Student: Which surface does this 64-residue minibinder cover? Its target is a D-serine deaminase-like pyridoxal phosphate-dependent protein from Actinoplanes, possibly just one domain.

Target: MTAAPERVGLEDFELHSPVRPKNVLEAMRREAERHKALLGEGRTLVPNRYTVGLSAYDHRRWAPHATQLAQDLAVHQAALIADQAWIVYGDVSVEIFVLEDLDTGTFRVAALLEPDPPPLVSFGDEAVATLVSAEGQVWPLSAGLTVLGRDRQSGVRLRDPGVSRRHLILEAADDRITLTDLGSHNGTRVNGHPVATVDLRPGDVIEVGGTHLTLRSAT

Starting binder: MKSKMTADVSFVKDKKLRKEMEKAVKNQDPSKYNQLKVKWMKQNGIPDSELYDDIEFETDYTVQ

Structure prediction before any mutation:
């Protein structure tokens, strides 16, 4: 005989806050439903990463307990997912933050399929160059081979669906960086020109899918 | 409850599939979008273990 697991009640916190933890948990459940992906063979994938934006007033009431509340919400969501026989790729996590523009009693939830953290990049003190996206994200490049692609193990991991899983490699040796396209389905352009292999210089712009990356020298 | 969903589907070459994905974005239906993306991934030999969100979707909730 299996007893139902004993639940830690989120309402046990003495929060004088219009937004209650149970309101957030219900919203997180709804967002999981709205984002589910049917993978076939009875497998249903749902988001693992949840962000919760609270008004200034609600956040102030939550703040003394924010770490514990985030952990408790994640545990309850993971239990819901398991009860539904849904799957997640990665740990269920909750981040709580303040949104100054929200009215008291309104909160914002985003639910994301983000099963792996970004891969660790090389130590920055040995970087020979960097790649910079249009949005300002930076990847240091160290000596040796770096794979650029959508694969979770890529040294430069892009979330652009137009990018192949292993799209290209960058080989950094001495002060030279050579780009080789790995037979990507959408190809690679450097400074507007399609390439199969090319030596890169600082200032060169790499285009893969809809993403533009600028090579910069390490300084 | 108020939602906002945006996505860029220009990478999808199959015109019928792209229109279906655009409709899912217009209808603010991330589950349908993800279903169509899995179909696109299968057409392109990409395993579903690589499924991740390429959409921006946030929902505001107001308590009573």
């Amino acid at each position: 005989m299996t007893a139902a697991p004993e639940r830690v009640g989120l309402e046990d916190f003495e929060l004088h806050s219009p937004v209650r933890p149970k309101n957030v948990l219900e919203a997180m459940r709804r967002e999981a439903e709205r984002h589910k992906a049917l993978l076939g063979e009875g497998r249903t994938l749902v988001p693992n990463r949840y962000t919760v934006g609270l008004s200034a007033y609600d956040h102030r009431r939550w703040a003394p307990h924010a770490t514990q509340l985030a952990q408790d919400l994640a545990v309850h969501q993971a239990a819901l997912i398991a009860d539904q026989a849904w799957i997640v790729y990665g740990d269920v996590s909750v981040e709580i933050f303040v949104l100054e523009d929200l009215d008291t009693g309104t909160f914002r939830v985003a639910a994301l399929l983000e099963p792996d953290p970004p891969p660790l990049v090389s130590f920055g003190d040995e970087a020979v160059a960097t790649l910079v996206s249009a949005e300002g994200q930076v990847w240091p490049l160290s000596a040796g081979l770096t794979v650029l692609g959508r694969d979770r193990q890529s040294g430069v991991r892009l979330r652009d669906p137009g990018v192949s899983r292993r799209h290209l490699i960058l080989e950094a040796a001495d002060d030279r960086i050579t780009l080789t396209d790995l037979g990507s389905h959408n190809g690679t352009r450097v400074n507007g020109h399609p390439v199969a292999t090319v030596d890169l210089r600082p200032g060169d712009v790499i285009e893969v899918g809809g993403t533009h990356l600028t090579l910069r020298s390490a300084t | 409850m108020k939602s906002k969903m945006t996505a860029d589907v220009s990478f999808v070459k199959d015109k019928k599939l792209r229109k279906e994905m655009e409709k899912a974005v217009k209808n603010q239906d991330p589950s349908k979008y993800n279903q169509l993306k899995v179909k696109w991934m299968k057409q392109n030999g990409i395993p579903d273990s690589e499924l991740y969100d390429d959409i921006e979707f946030e929902t505001d909730y107001t308590v009573q």

Tutor: It covers the target helix bearing Glu31, Arg34 and His35, the strand around Phe107 and Val109, and nearby loops. All structures and binding effects here are inferred by computation, not observed. Each variant is compared with the template, the best design so far.

Student: What about F11V? Binder Phe11 is in a loop with no lasting target contact.

Tutor: It is predicted to be neutral, so the template stays. Valine makes no lasting contact either, although binder Glu56 gains a salt bridge to target Arg165.

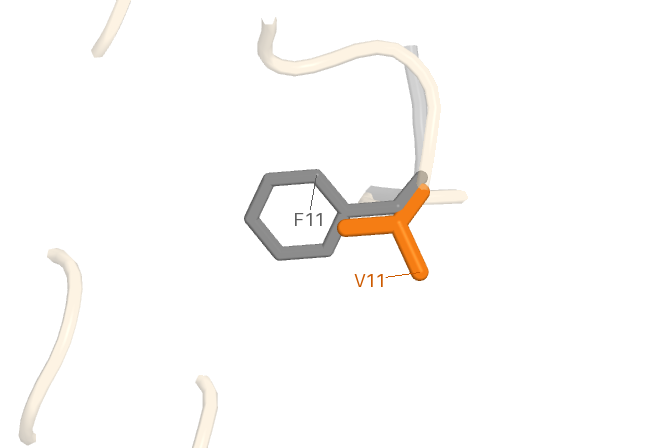
F11V, with no target residue near enough to draw; close-ups show the old side chain in gray, the new in orange and target residues in blue. Throughout, dashed lines are the polar contacts of just the one model drawn; the text follows the consensus of the predictions, so the two can differ.

Student: And Y61W? Binder Tyr61, in the second strand, rests against target Ala27, Arg30, Glu31, Phe107 and Val109, hydrogen-bonds to Glu31 and pairs its backbone with Phe107.

Tutor: Computed binding goes down sharply, and the binder cannot be placed reliably. Tryptophan is bulkier and lacks the hydroxyl, so it may fit poorly between the target's helix and strand.

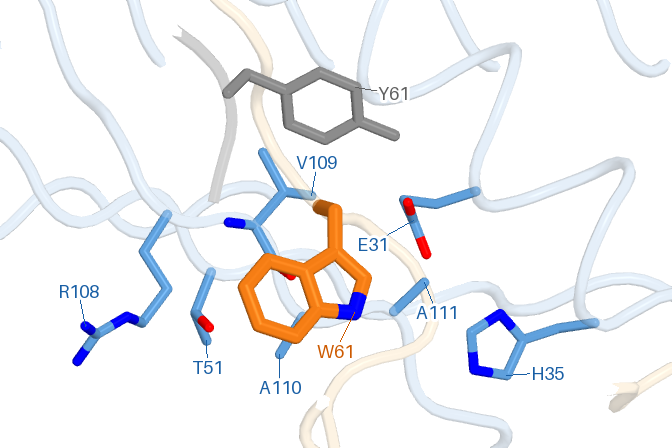
Y61W, with target residues including Glu31, His35 and Val109.

Student: Y61R replaces that same ring with a positive side chain. What happens?

Tutor: It is predicted to diminish binding greatly, again without a dependable pose. Arginine could in principle pair with target Glu31, but probably cannot reproduce tyrosine's fit.

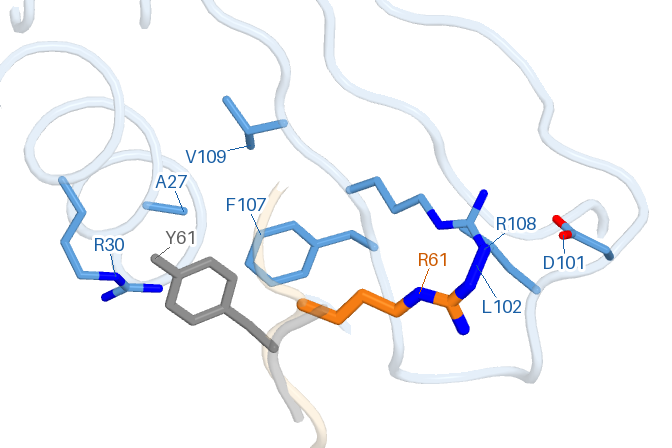
Y61R, with target residues including Ala27, Arg30 and Phe107.

Student: How does T59I fare? Binder Thr59, on the same strand, hydrogen-bonds to target Glu31 and Arg34, and its backbone pairs with Val109.

Tutor: It is expected to hurt badly, and no trustworthy complex emerges. Isoleucine keeps the branched shape but swaps the hydroxyl for hydrocarbon, presumably depriving those charged residues of a partner.

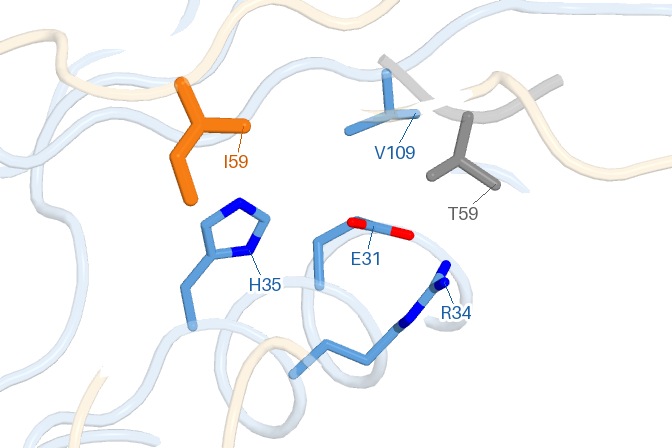
T59I, with target Glu31, Arg34, His35 and Val109.

Student: What if that threonine becomes an acid, in T59D?

Tutor: This is predicted to be strongly deleterious, with the placement uncertain. A hydroxyl can donate and accept hydrogen bonds, whereas a carboxylate only accepts them and may repel target Glu31.

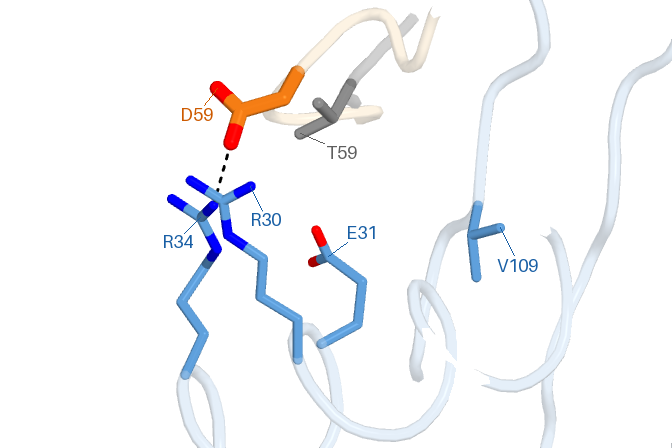
T59D, with target Arg30, Glu31, Arg34 and Val109.

Student: What does T6S do? Binder Thr6 lies in the first strand, with no persistent target contact.

Tutor: Computed binding goes up, and this variant becomes the template. Serine makes no persistent contact either, so the interface doesn't explain the gain.

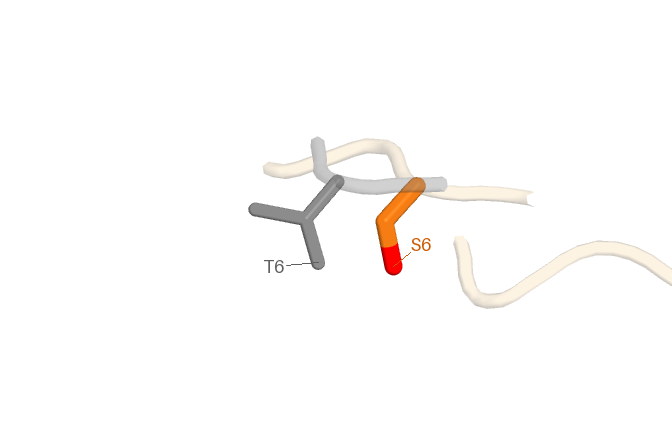
T6S, with no target residue near enough to draw.

Student: And F57R? Binder Phe57, in the second strand, leans on target Arg34 and His35.

Tutor: Computed binding goes down steeply, leaving no reliable pose. A flat ring suits the faces of arginine and histidine, and a flexible, charged chain probably cannot supply that surface.

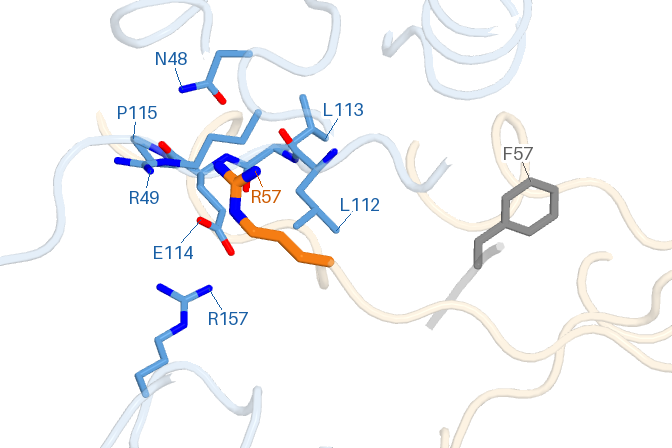
F57R, with target residues including Leu112, Leu113 and Pro115.

Student: How about D53S? Binder Asp53, in a loop, touches target Leu112 and Leu113 and pairs its backbone with Leu113.

Tutor: It is predicted to be neutral and is not adopted here. Serine keeps the pairing and the Leu112 contact, trading packing against Leu113 for another hydrogen bond to its backbone. The acid seems dispensable.

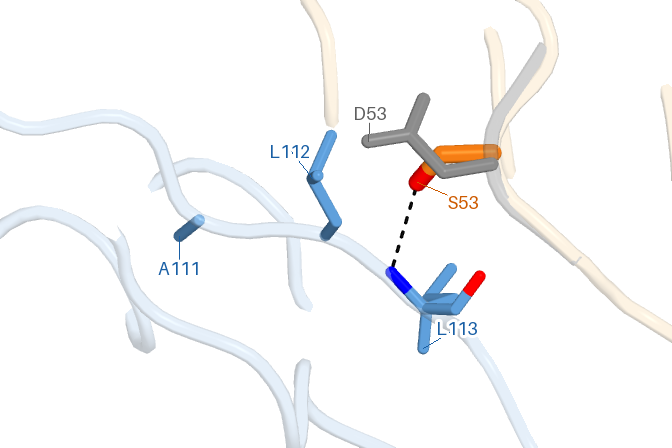
D53S, with target Ala111, Leu112 and Leu113.

Student: What follows from A7G? Binder Ala7 is a loop residue without regular target contact.

Tutor: It is expected to hurt. Glycine has no regular contact either, and a new hydrogen bond from binder Asp48 to target Tyr89 doesn't account for a loss. Added flexibility may loosen the binder's fold.

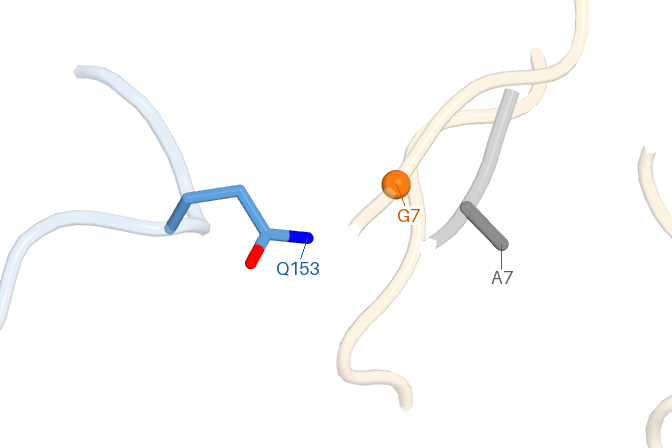
A7G, with target Gln153.

Student: And T59I on the template carrying Ser6, replacing the threonine that bonds to target Glu31, Arg34 and Val109?

Tutor: Once more it is predicted to diminish binding severely, with no credible placement. The missing hydroxyl remains the likely cause.

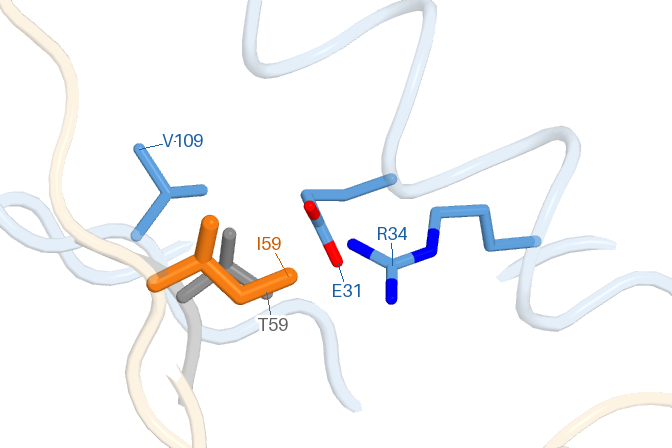
T59I on the Ser6 template, with target Glu31, Arg34 and Val109.

Student: What about E58I? Binder Glu58, in the second strand, lies against target Arg108 and forms a salt bridge with it.

Tutor: Computed binding stays about level, and the template stands. Isoleucine loses the salt bridge but still touches Arg108, which suggests that this charge pair is optional.

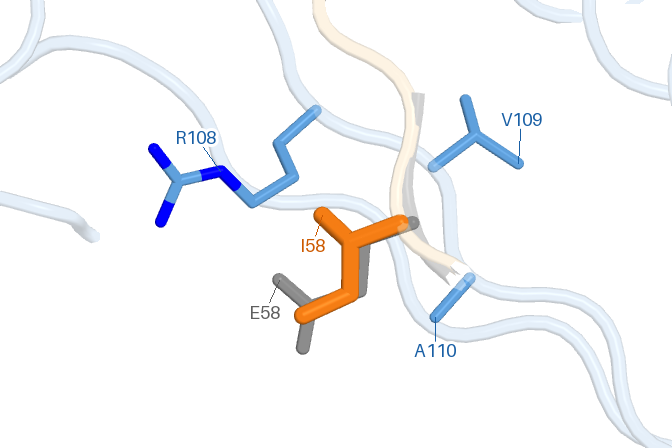
E58I, with target Arg108, Val109 and Ala110.

Student: And E56W? Binder Glu56, on that strand too, forms salt bridges with target Arg150 and Arg165 and rests against the latter.

Tutor: That is predicted to be highly deleterious. The binder shifts, and tryptophan meets target Leu112 instead of the arginines. Binder Asn34, Gln35 and Phe57 lose contacts with target Ala37, Leu38 and Arg34, respectively. The glutamate probably helps hold the binder in position.

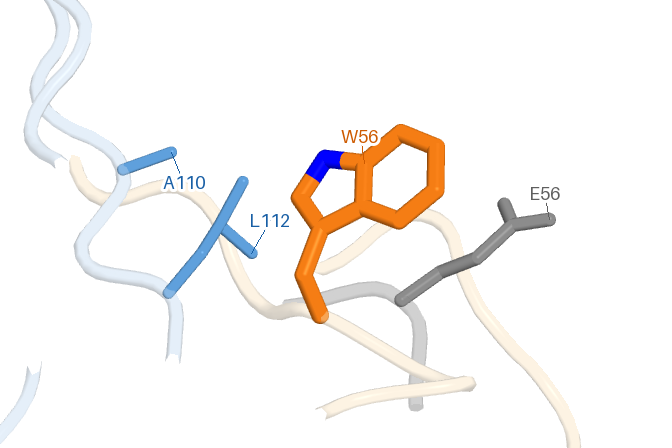
E56W, with target Ala110 and Leu112.

Student: What does Y61S do, putting a small hydroxyl side chain where the ring sat between the target's helix and strand?

Tutor: Computed binding goes down a long way, and the pose is unresolved. Serine is probably too short to fill the space or reach target Glu31. All three replacements suggest a need for tyrosine's shape, perhaps together with its hydroxyl.

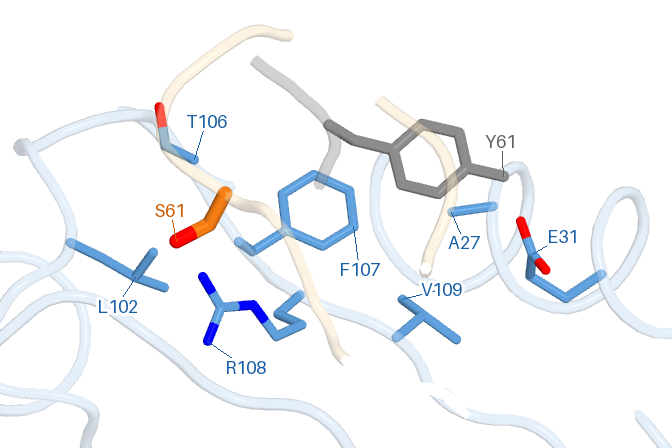
Y61S, with target residues including Ala27, Glu31, Phe107 and Val109.

Student: E56D shortens the acid that meets target Arg150 and Arg165. How does it fare?

Tutor: It is expected to hurt greatly, and no convincing pose remains. Charge alone seems insufficient: like tryptophan, aspartate may fail to put a carboxylate within reach of the arginines.

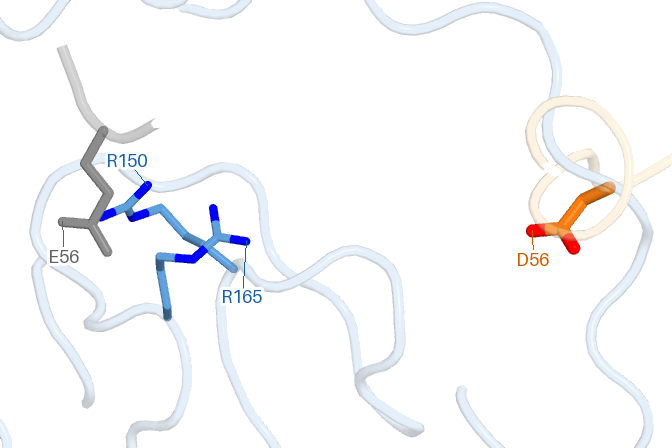
E56D, with target Arg150 and Arg165.

Student: And F57Q, an uncharged polar replacement for the ring against target Arg34 and His35?

Tutor: It is predicted to be very deleterious, with the binder's position in doubt. Since both glutamine and arginine fare poorly, losing the ring is a likelier explanation than charge.

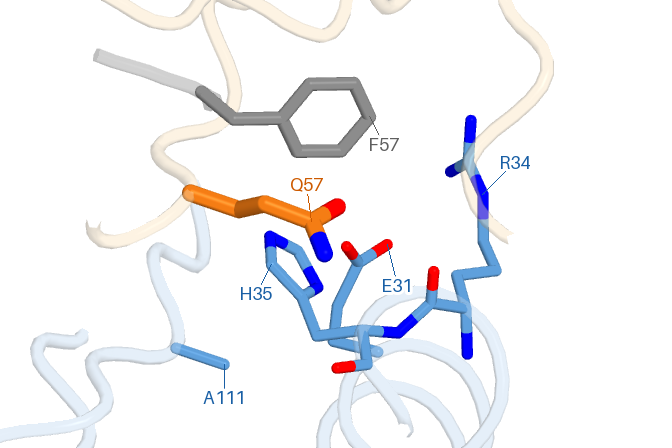
F57Q, with target Glu31, Arg34, His35 and Ala111.

Student: What about Q28L? Binder Gln28, in a loop, only grazes target Arg34.

Tutor: It is predicted to boost binding, and Leu28 joins Ser6 in the template. Leucine also just brushes Arg34, so the contacts offer no clear reason.

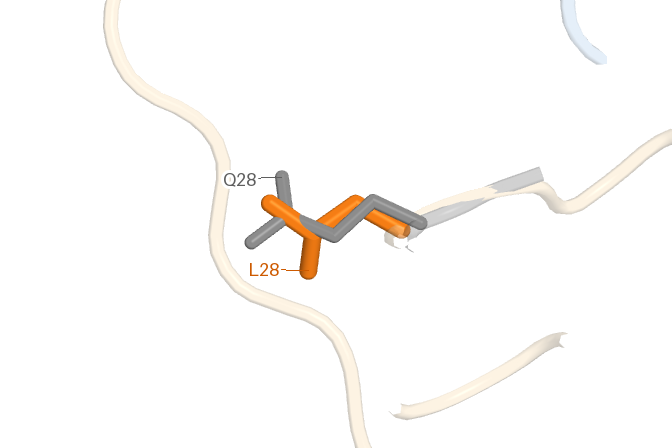
Q28L, with no target residue near enough to draw.

Student: How does S49Y do? Binder Ser49, in a loop, has marginal contact with target Tyr89.

Tutor: Computed binding hardly moves, so Ser49 stays. The backbones of binder Tyr49 and Leu51 now hydrogen-bond to Tyr89, but binder Asn34 loses its bond to target His35, and binder Gln35 leaves target Leu38. The gains and losses may cancel.

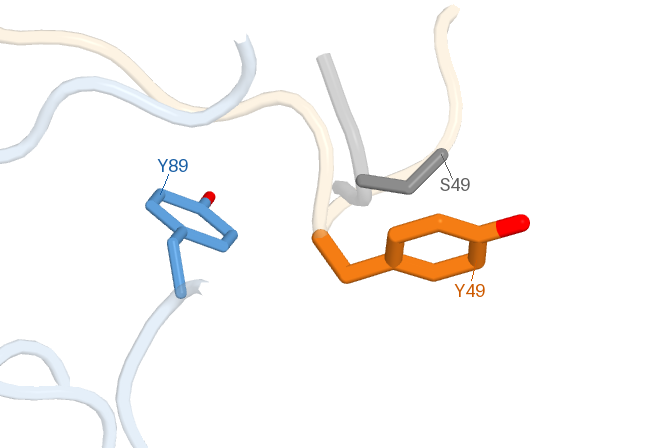
S49Y, with target Tyr89.

Student: And D53S on the template with Leu28? Binder Asp53 touches target Leu112 and Leu113 and hydrogen-bonds to the Leu113 backbone.

Tutor: This time it is predicted to be beneficial, and it is kept. Serine retains those hydrogen bonds and the Leu112 contact but no longer rests against Leu113. The backbones of binder Ser49 and Leu51 gain bonds to target Tyr89, while binder Asp48 loses its own and Leu51 leaves target Leu45. The loop may settle better, though the earlier neutral result suggests that the benefit depends on context.

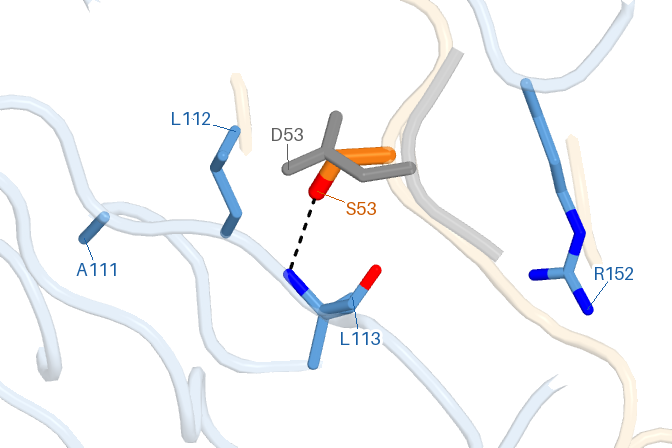
D53S on the Leu28 template, with target Ala111, Leu112, Leu113 and Arg152.

Student: Which design comes out best overall?

Tutor: The one carrying T6S/Q28L/D53S. Its predicted binding is far better than the starting design's, and its interface is modelled with confidence.

Final binder: MKSKMSADVSFVKDKKLRKEMEKAVKNLDPSKYNQLKVKWMKQNGIPDSELYSDIEFETDYTVQ

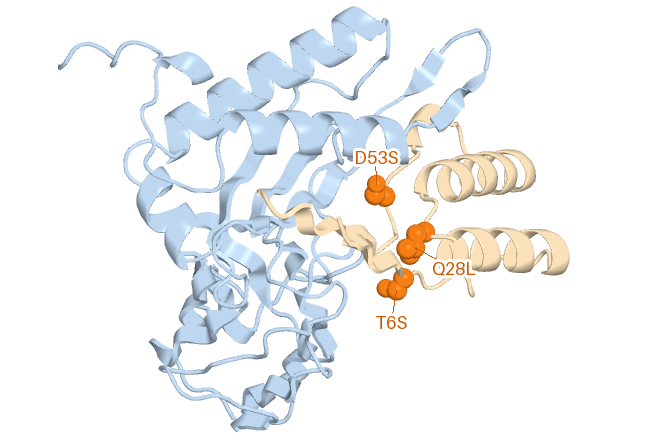
The final complex, with the target in pale blue, the binder in pale orange and the changed side chains as orange spheres.

Student: So what does this target want from a binder?

Tutor: The predictions favor a strand that pairs with target Phe107 and Val109 and presents four particular side chains. Binder Tyr61 fills the space between helix and strand, and Thr59 offers a small hydroxyl group to target Glu31 and Arg34. Binder Phe57 lays a ring against target Arg34 and His35, while Glu56 provides an acid long enough for target Arg150 and Arg165.

Around that core, they favor binder Ser6 and Leu28, for unclear reasons, and in their company Ser53, bonded to the backbone of target Leu113. Binder positions 11, 49 and 58 tolerate the edits tried. The predictions argue against replacing the tyrosine at 61, a greasy or acidic residue at 59, a polar chain at 57, a shorter acid or bulky ring at 56, and glycine at 7.